Nanobody binding to the bacterial cold shock-like protein CspA

The surface of CspA that this nanobody covers combines aromatic side chains on strands, a short helix, and loops offering charged groups and exposed backbone. All structures and outcomes here are computed, so read every effect on binding as a prediction, not a measurement.

Target sequence: MTTAQTGTVKWFNDSKGYGFIAPDGGGEDLFAHFREIQGDGFRSLAENARVQFDVTPGPRGPQASNIRAVQ

Starting nanobody: QVQLQESGGGLVQAGGSLRLSCAASGTSVKTNRMGWYRQAPGKERELVAGITSDGDTEYADSVKGRFTISRDNAKNTVYLQMNSLKPEDTAVYYCAVLVPIRPGSRRSDEYWGQGTQVTVSS

Structure prediction before any mutation:
Amino acid sequence: MTTAQTGTVKWFNDSKGYGFIAPDGGGEDLFAHFREIQGDGFRSLAENARVQFDVTPGPRGPQASNIRAVQ
Amino acid sequence: QVQLQESGGGLVQAGGSLRLSCAASGTSVKTNRMGWYRQAPGKERELVAGITSDGDTEYADSVKGRFTISRDNAKNTVYLQMNSLKPEDTAVYYCAVLVPIRPGSRRSDEYWGQGTQVTVSS
Repeated sequence: MTTAQTGTVKWFNDSKGYGFIAPDGGGEDLFAHFREIQGDGFRSLAENARVQFDVTPGPRGPQASNIRAVQ
Repeated sequence: QVQLQESGGGLVQAGGSLRLSCAASGTSVKTNRMGWYRQAPGKERELVAGITSDGDTEYADSVKGRFTISRDNAKNTVYLQMNSLKPEDTAVYYCAVLVPIRPGSRRSDEYWGQGTQVTVSS
């Protein structure tokens, strides 16, 4: 069982397809790549959007995976 | 004004190949995230291939290994090489681009071409 975390999109660059999420619990900002965003089309995140995600290891430190909107 | 013009569609037999072209004006393919969508009759438009400004690519599972997106910055053109075509690839194919809402912005608007028909006969 994976416990989803929540956080706020710090910024996301639509053209490059990546950005960072500030997790609610504090700690390092999490790298967010477009491949990890759930959805269709050009997957992207809006600045300041509320999201839920899993934290997984990545080549540049911890990253967000399975990223989706929080209602 | 951003304009996208697709070409290269047509009728092809299953197993065949086509290369679609998308000529852009009013924006640069070099610096923008671009992609190809398709829409079959009665279905929703789906992204089949995309490429970011840094060259990172993505493909729909249904086309992985058969389709390749690329771009030619000198010609300001994006291509979709479609190999091993199947009847289920029949659709109108649209080029799309994300253009920053202003210089330096991380936020972009999405623009679309008029589409080119691809028909794959069995």

Numbering is sequential along each chain, not by an antibody scheme. Every change is in the binder, and each mutant is built on and compared with the template, the best design so far.

1. Problem: Binder Leu98 rests against target Phe42, and Pro100, also in CDR3, grazes target Ser15. Is the Leu98Ala, Pro100Trp mutant predicted to bind worse than the template? Solution: Yes, far worse. No reliable bound arrangement emerges. Alanine may leave Phe42 poorly covered, or tryptophan may disturb the loop; the two effects cannot be separated.

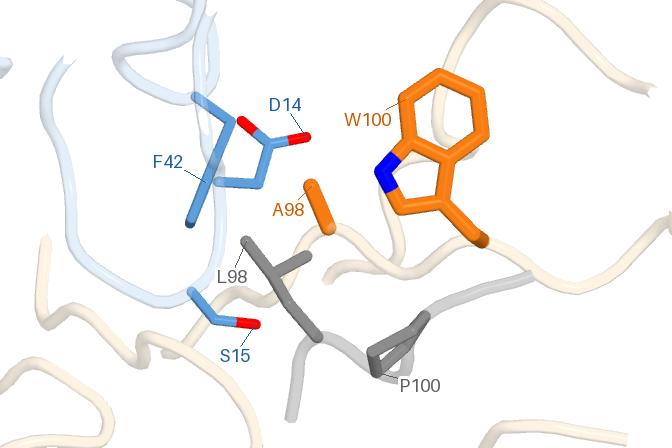
Leu98Ala and Pro100Trp near target Asp14, Ser15 and Phe42, with old side chains gray, new ones orange and target residues blue. Here and below, any dashes link polar atoms that lie close in one sampled model; the text goes by what most predictions agree on, which may be fewer bonds.

2. Problem: Binder Thr52 in CDR2 lies against target Lys16 and Phe34, while Val97 in CDR3 brushes target Phe42. Is predicted binding diminished by Thr52Asn with Val97Leu? Solution: Yes, greatly. Asn52 hydrogen-bonds to the Lys16 backbone but leaves Phe34, and Leu97 still only brushes Phe42. Despite new contacts elsewhere, binder Tyr37 loses Phe42 and binder Asp56 loses its bond to target His33, suggesting a less favorable seating.

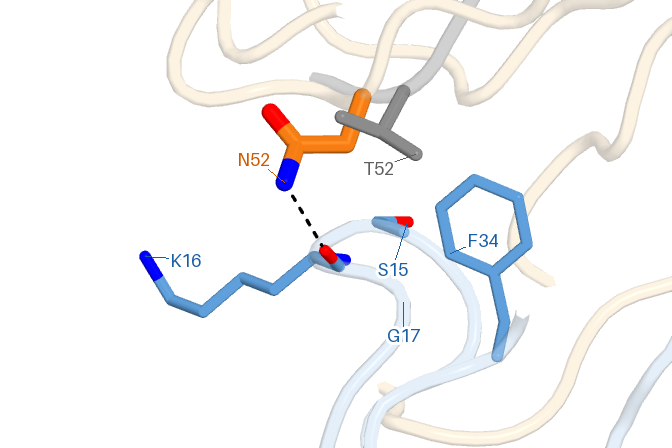
Thr52Asn near target Lys16 and Phe34.

3. Problem: Would Thr52Val alone, at the binder's contact with target Lys16 and Phe34, make the binder better? Solution: Probably not; it looks worse. Valine, similar in shape but without a hydroxyl, keeps both contacts. The salt bridge from binder Asp54 to Lys16 disappears, though that need not be the cause.

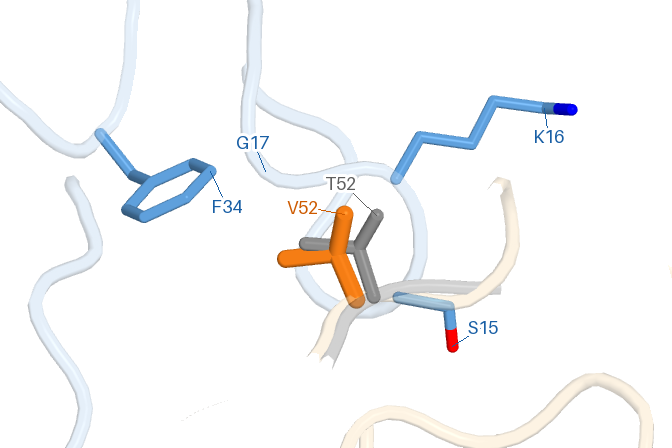
Thr52Val near target Lys16 and Phe34.

4. Problem: Binder Arg33 in CDR1 hydrogen-bonds to the backbone of target Asp14 and Arg43 and contacts Ser15, Phe34 and Phe42. Is the interaction likely to be reinforced by Arg33Leu? Solution: No, likely badly undermined. The mutant has no dependable placement on CspA. Leucine is shorter and its side chain cannot donate hydrogen bonds, so it presumably cannot link these separate target segments.

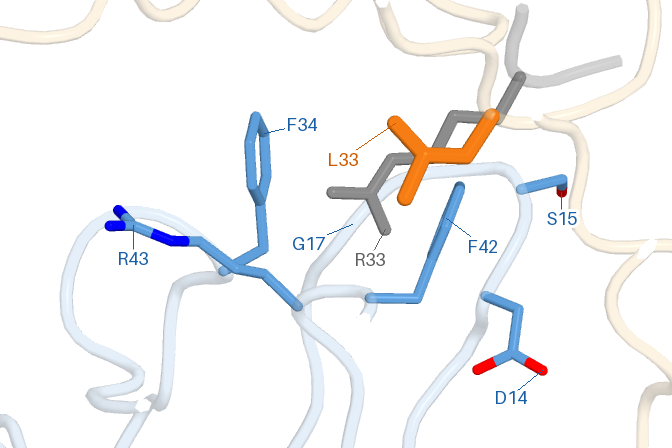
Arg33Leu near target Asp14, Phe34, Phe42 and Arg43.

5. Problem: Binder Asp56 in CDR2 hydrogen-bonds to target His33, touches Phe34 and forms a salt bridge with Arg35. Does Asp56Lys improve complementarity? Solution: No, predicted binding worsens sharply. No convincing complex forms, plausibly because a positive charge now faces the positive Arg35.

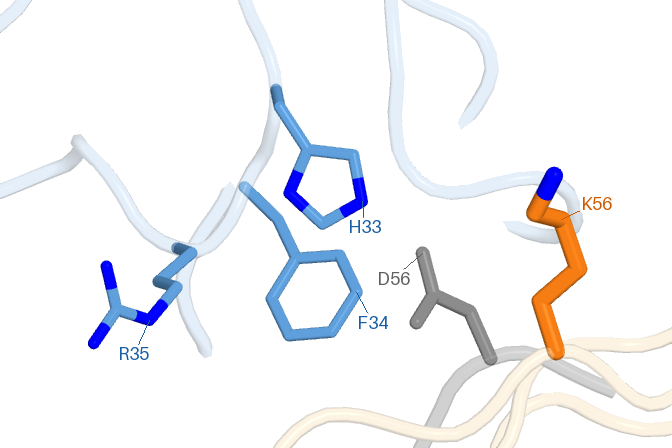
Asp56Lys near target His33, Phe34 and Arg35.

6. Problem: Binder Met34 in CDR1 grazes target Phe42. Arg106 in CDR3 lies along target Trp11, Phe12 and Asn13, bonding backbone to backbone with Asp14. Does the Met34Leu, Arg106Tyr mutant lose or gain affinity? Solution: It gains predicted affinity and becomes the template. Both new residues keep the old contacts. A tyrosine ring may suit this aromatic patch better, although Leu34 could also contribute.

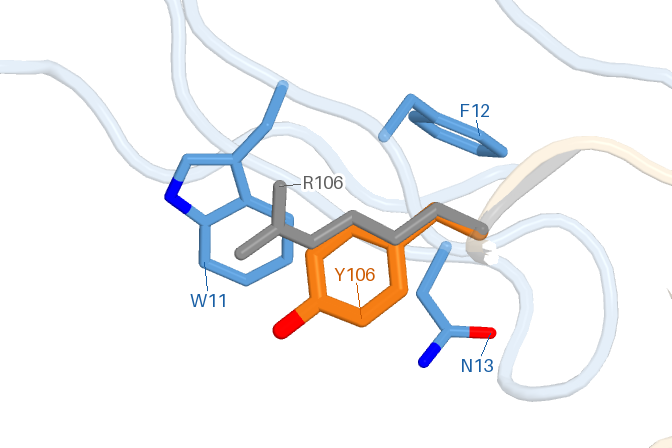
Arg106Tyr near target Trp11, Phe12 and Asn13.

7. Problem: Binder Arg33 links the target's Asp14 and Arg43 backbones, and Thr57 in CDR2 makes a backbone hydrogen bond to target Arg35. Is the Arg33Tyr, Thr57Ala mutant expected to bind worse? Solution: Yes, much worse, with no trustworthy bound position. Alanine retains the backbone groups, so suspicion falls on the loss of arginine, as with Arg33Leu, but neither change is isolated.

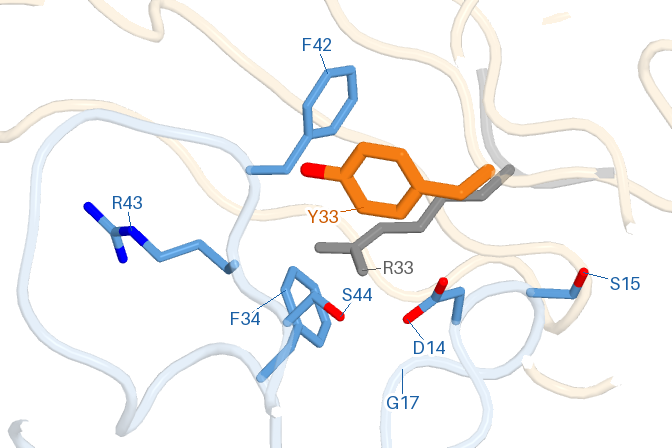
Arg33Tyr near target Asp14, Phe34, Phe42 and Arg43.

8. Problem: In the template carrying Leu34 and Tyr106, binder Thr52 still touches target Lys16 and Phe34. Is predicted binding diminished by Thr52Val? Solution: Yes, severely. Valine keeps both contacts, while the binder's framework Leu47 loses target Phe42. That lone difference hardly explains so large a drop.

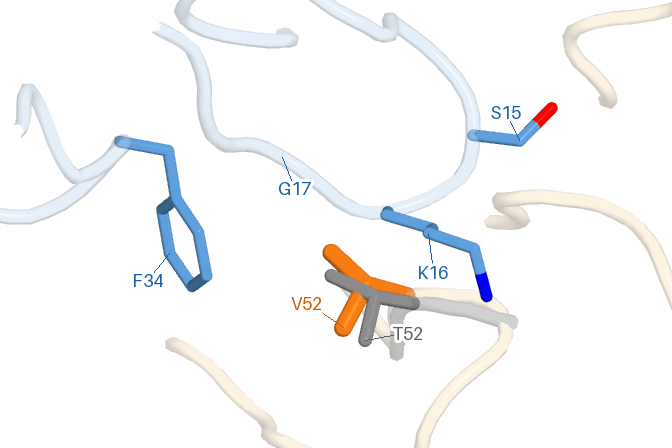
Thr52Val beside target Lys16 and Phe34.

9. Problem: Binder Leu34 skims target Phe42, and Arg102 in CDR3 has no consistent target contact. Would Leu34Met with Arg102Gly make the binder better? Solution: Probably not; it looks far worse, and no reliable complex appears. The starting design docks with Met34, so glycine loosening CDR3 is a plausible but unproven cause.

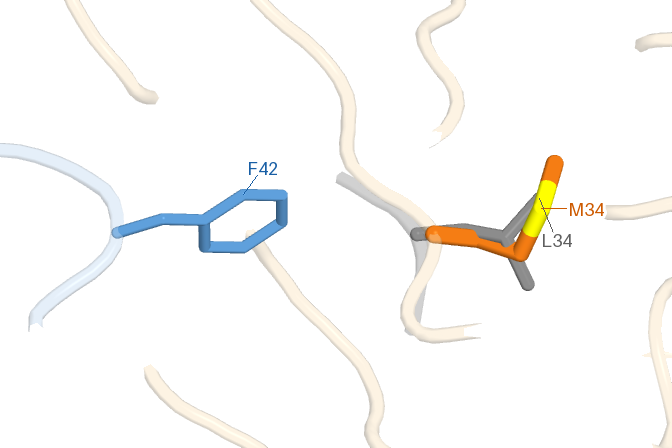
Leu34Met near target Phe42.

10. Problem: Binder Thr57 bonds through its backbone to target Arg35, and Tyr106 covers target Trp11, Phe12 and Asn13. Is the interaction likely to be reinforced by Thr57Gly with Tyr106Thr? Solution: No, likely undermined. Both positions keep their backbone bonds, and Thr106 still touches Asn13, but it misses Trp11 and Phe12. The aromatic patch seems to need a large side chain, though glycine's flexibility may also cost something.

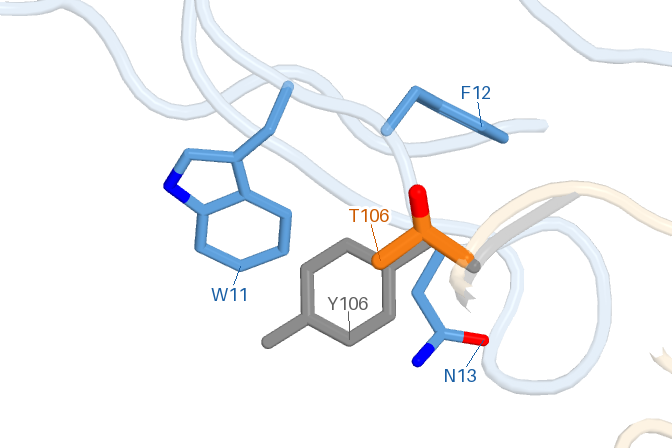
Tyr106Thr near target Trp11, Phe12 and Asn13.

11. Problem: Binder Thr31 in CDR1 and Pro100 in CDR3 each graze target Ser15. Does Thr31Trp with Pro100Glu improve complementarity? Solution: No, modeled binding worsens greatly. Trp31 adds bulk without adding contact, and Glu100 has no lasting hold on the target. The contacts explain little; proline may be needed to shape CDR3, though it is never changed alone.

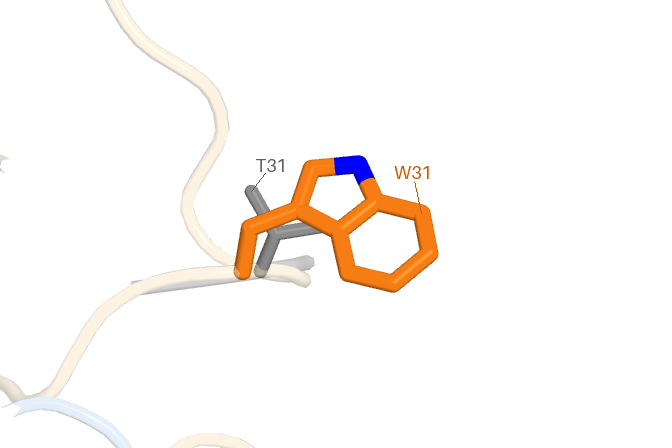
Thr31Trp, with no target residue close enough to draw.

12. Problem: Binder Ser28 in CDR1 has no regular contact with CspA. Does the Ser28Thr mutant lose or gain affinity? Solution: Neither gain nor loss of note is predicted, and the template stays. Threonine also remains clear of the target, so its extra methyl group probably has nothing there to engage.

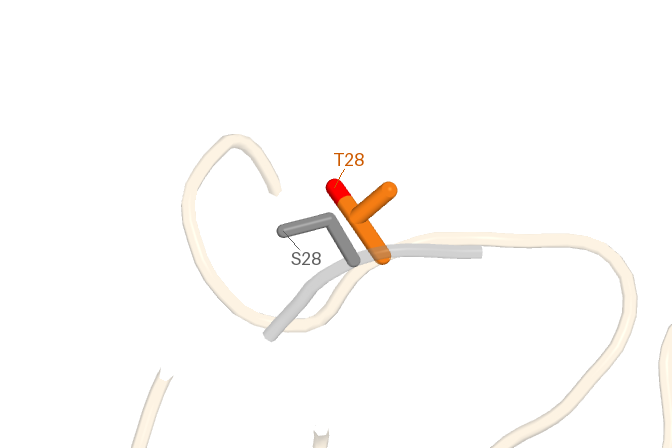
Ser28Thr, with no target residue near enough to show.

13. Problem: Binder Glu110 in CDR3 sits against target Phe42. Is the Glu110Pro mutant predicted to bind worse? Solution: No, it is predicted to bind better and becomes the template. Pro110 has no steady target contact, and binder Arg33 loses its bond to the target's Asp14 backbone, so contacts do not explain the gain. Proline may stiffen the loop, or removing a charge beside the nonpolar Phe42 ring may help.

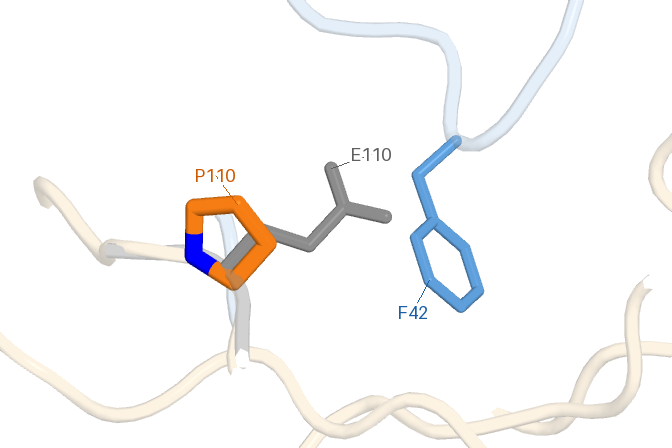
Glu110Pro near target Phe42.

14. Problem: Binder Thr31 only brushes target Ser15. Is predicted binding diminished by Thr31Ser? Solution: No, it is about the same, and the change is not kept. Serine makes the same glancing contact, suggesting that threonine's methyl group contributes little at this edge.

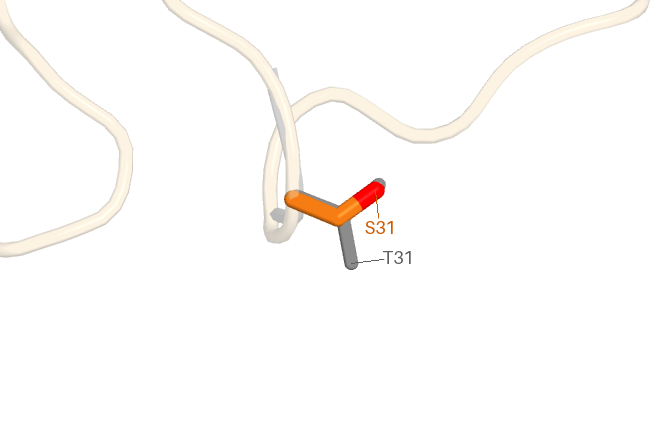
Thr31Ser, with no target residue close enough to draw.

15. Problem: With Pro110 in the template, would Thr52Val, at the binder's contact with target Lys16 and Phe34, make the binder better? Solution: Probably not; it looks unchanged, and Thr52 stays. Valine keeps both contacts, but binder Asp54 loses its salt bridge to Lys16 and binder Asp56 leaves Phe34. The effect of valine seems to depend on the template in a way the contacts do not explain.

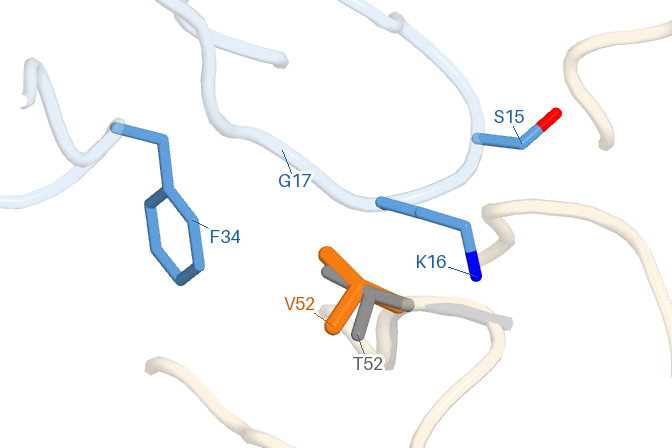
Thr52Val next to target Lys16 and Phe34.

16. Problem: Binder Lys30 in CDR1 makes no persistent target contact. Is the interaction likely to be reinforced by Lys30Ser? Solution: No, likely left as is, so Lys30 remains. Serine does not engage CspA either, and the lost charge appears to matter little.

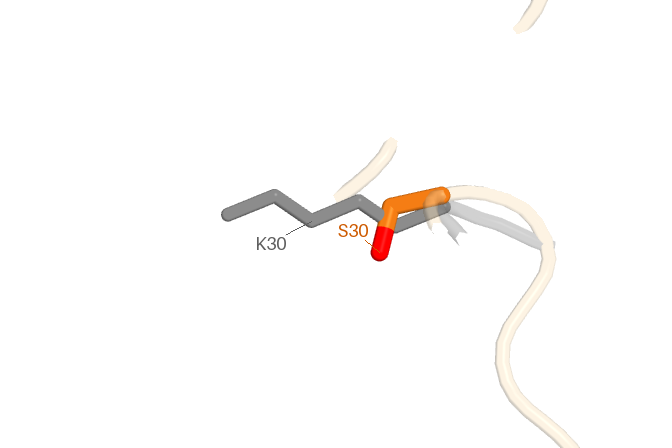
Lys30Ser, with no target residue near enough to show.

17. Problem: Binder Ser28 stands clear of CspA, while Thr52 meets target Lys16 and Phe34. Does Ser28Thr with Thr52Val improve complementarity? Solution: No, predicted binding is about unchanged, and neither change is kept. Thr28 stays away from the target and Val52 keeps both contacts, in line with their neutral results as single changes.

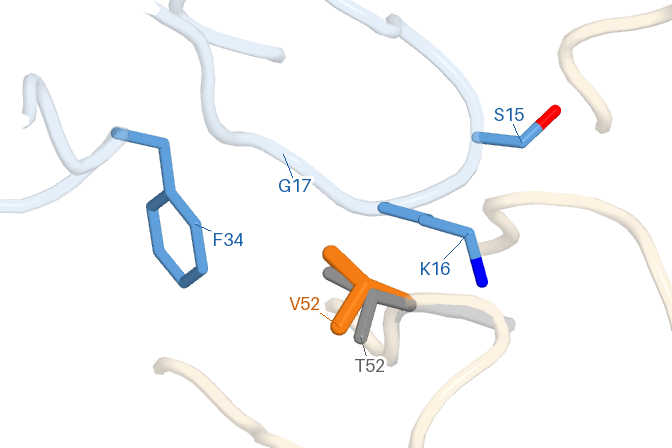
Thr52Val alongside target Lys16 and Phe34.

The best design overall carries Met34Leu, Arg106Tyr and Glu110Pro. It is predicted to bind far better than the starting nanobody, with moderate confidence in its modeled interface.

Final nanobody: QVQLQESGGGLVQAGGSLRLSCAASGTSVKTNRLGWYRQAPGKERELVAGITSDGDTEYADSVKGRFTISRDNAKNTVYLQMNSLKPEDTAVYYCAVLVPIRPGSYRSDPYWGQGTQVTVSS

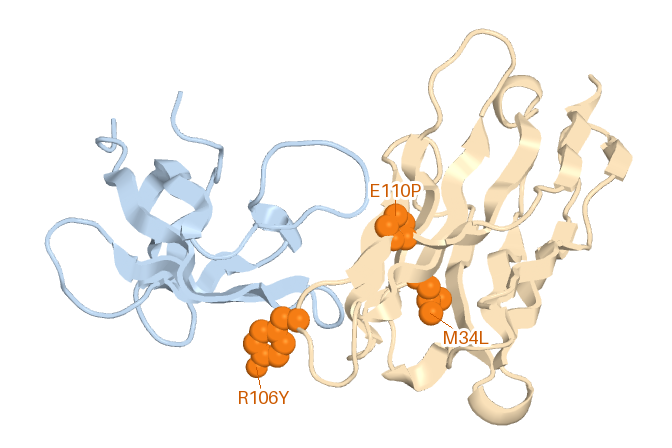
The whole final complex, with CspA pale blue, the nanobody pale orange and the side chains that differ from the start as orange spheres.

What does CspA want from a binder? The predictions favor arginine at binder position 33, long enough to touch target Phe34 and Phe42 while bonding to the Arg43 backbone. They favor an acidic CDR2: binder Asp54, Asp56 and Glu58 pair with target Lys16, Arg35 and Arg43, respectively, though only Asp56 is tested. Target Phe42 is surrounded by the binder's nonpolar or aromatic Tyr37, Leu47, Ala96 and Leu98. Target Trp11 and Phe12 appear to suit a large side chain at binder position 106, with tyrosine, alongside Leu34, faring best. Backbone bonds from binder Ser53, Thr57, Tyr106 and Ser108 help hold the loops to the target, and proline is favored at binder position 110.

The predictions argue against replacing binder Arg33 or putting a positive charge at 56, and mutants that pair another change with the loss of Pro100 or Arg102 fare badly. Threonine is the safer choice at 52, where valine ranges from neutral to far worse. Small polar substitutions at binder positions 28, 30 and 31 are expected to make little difference.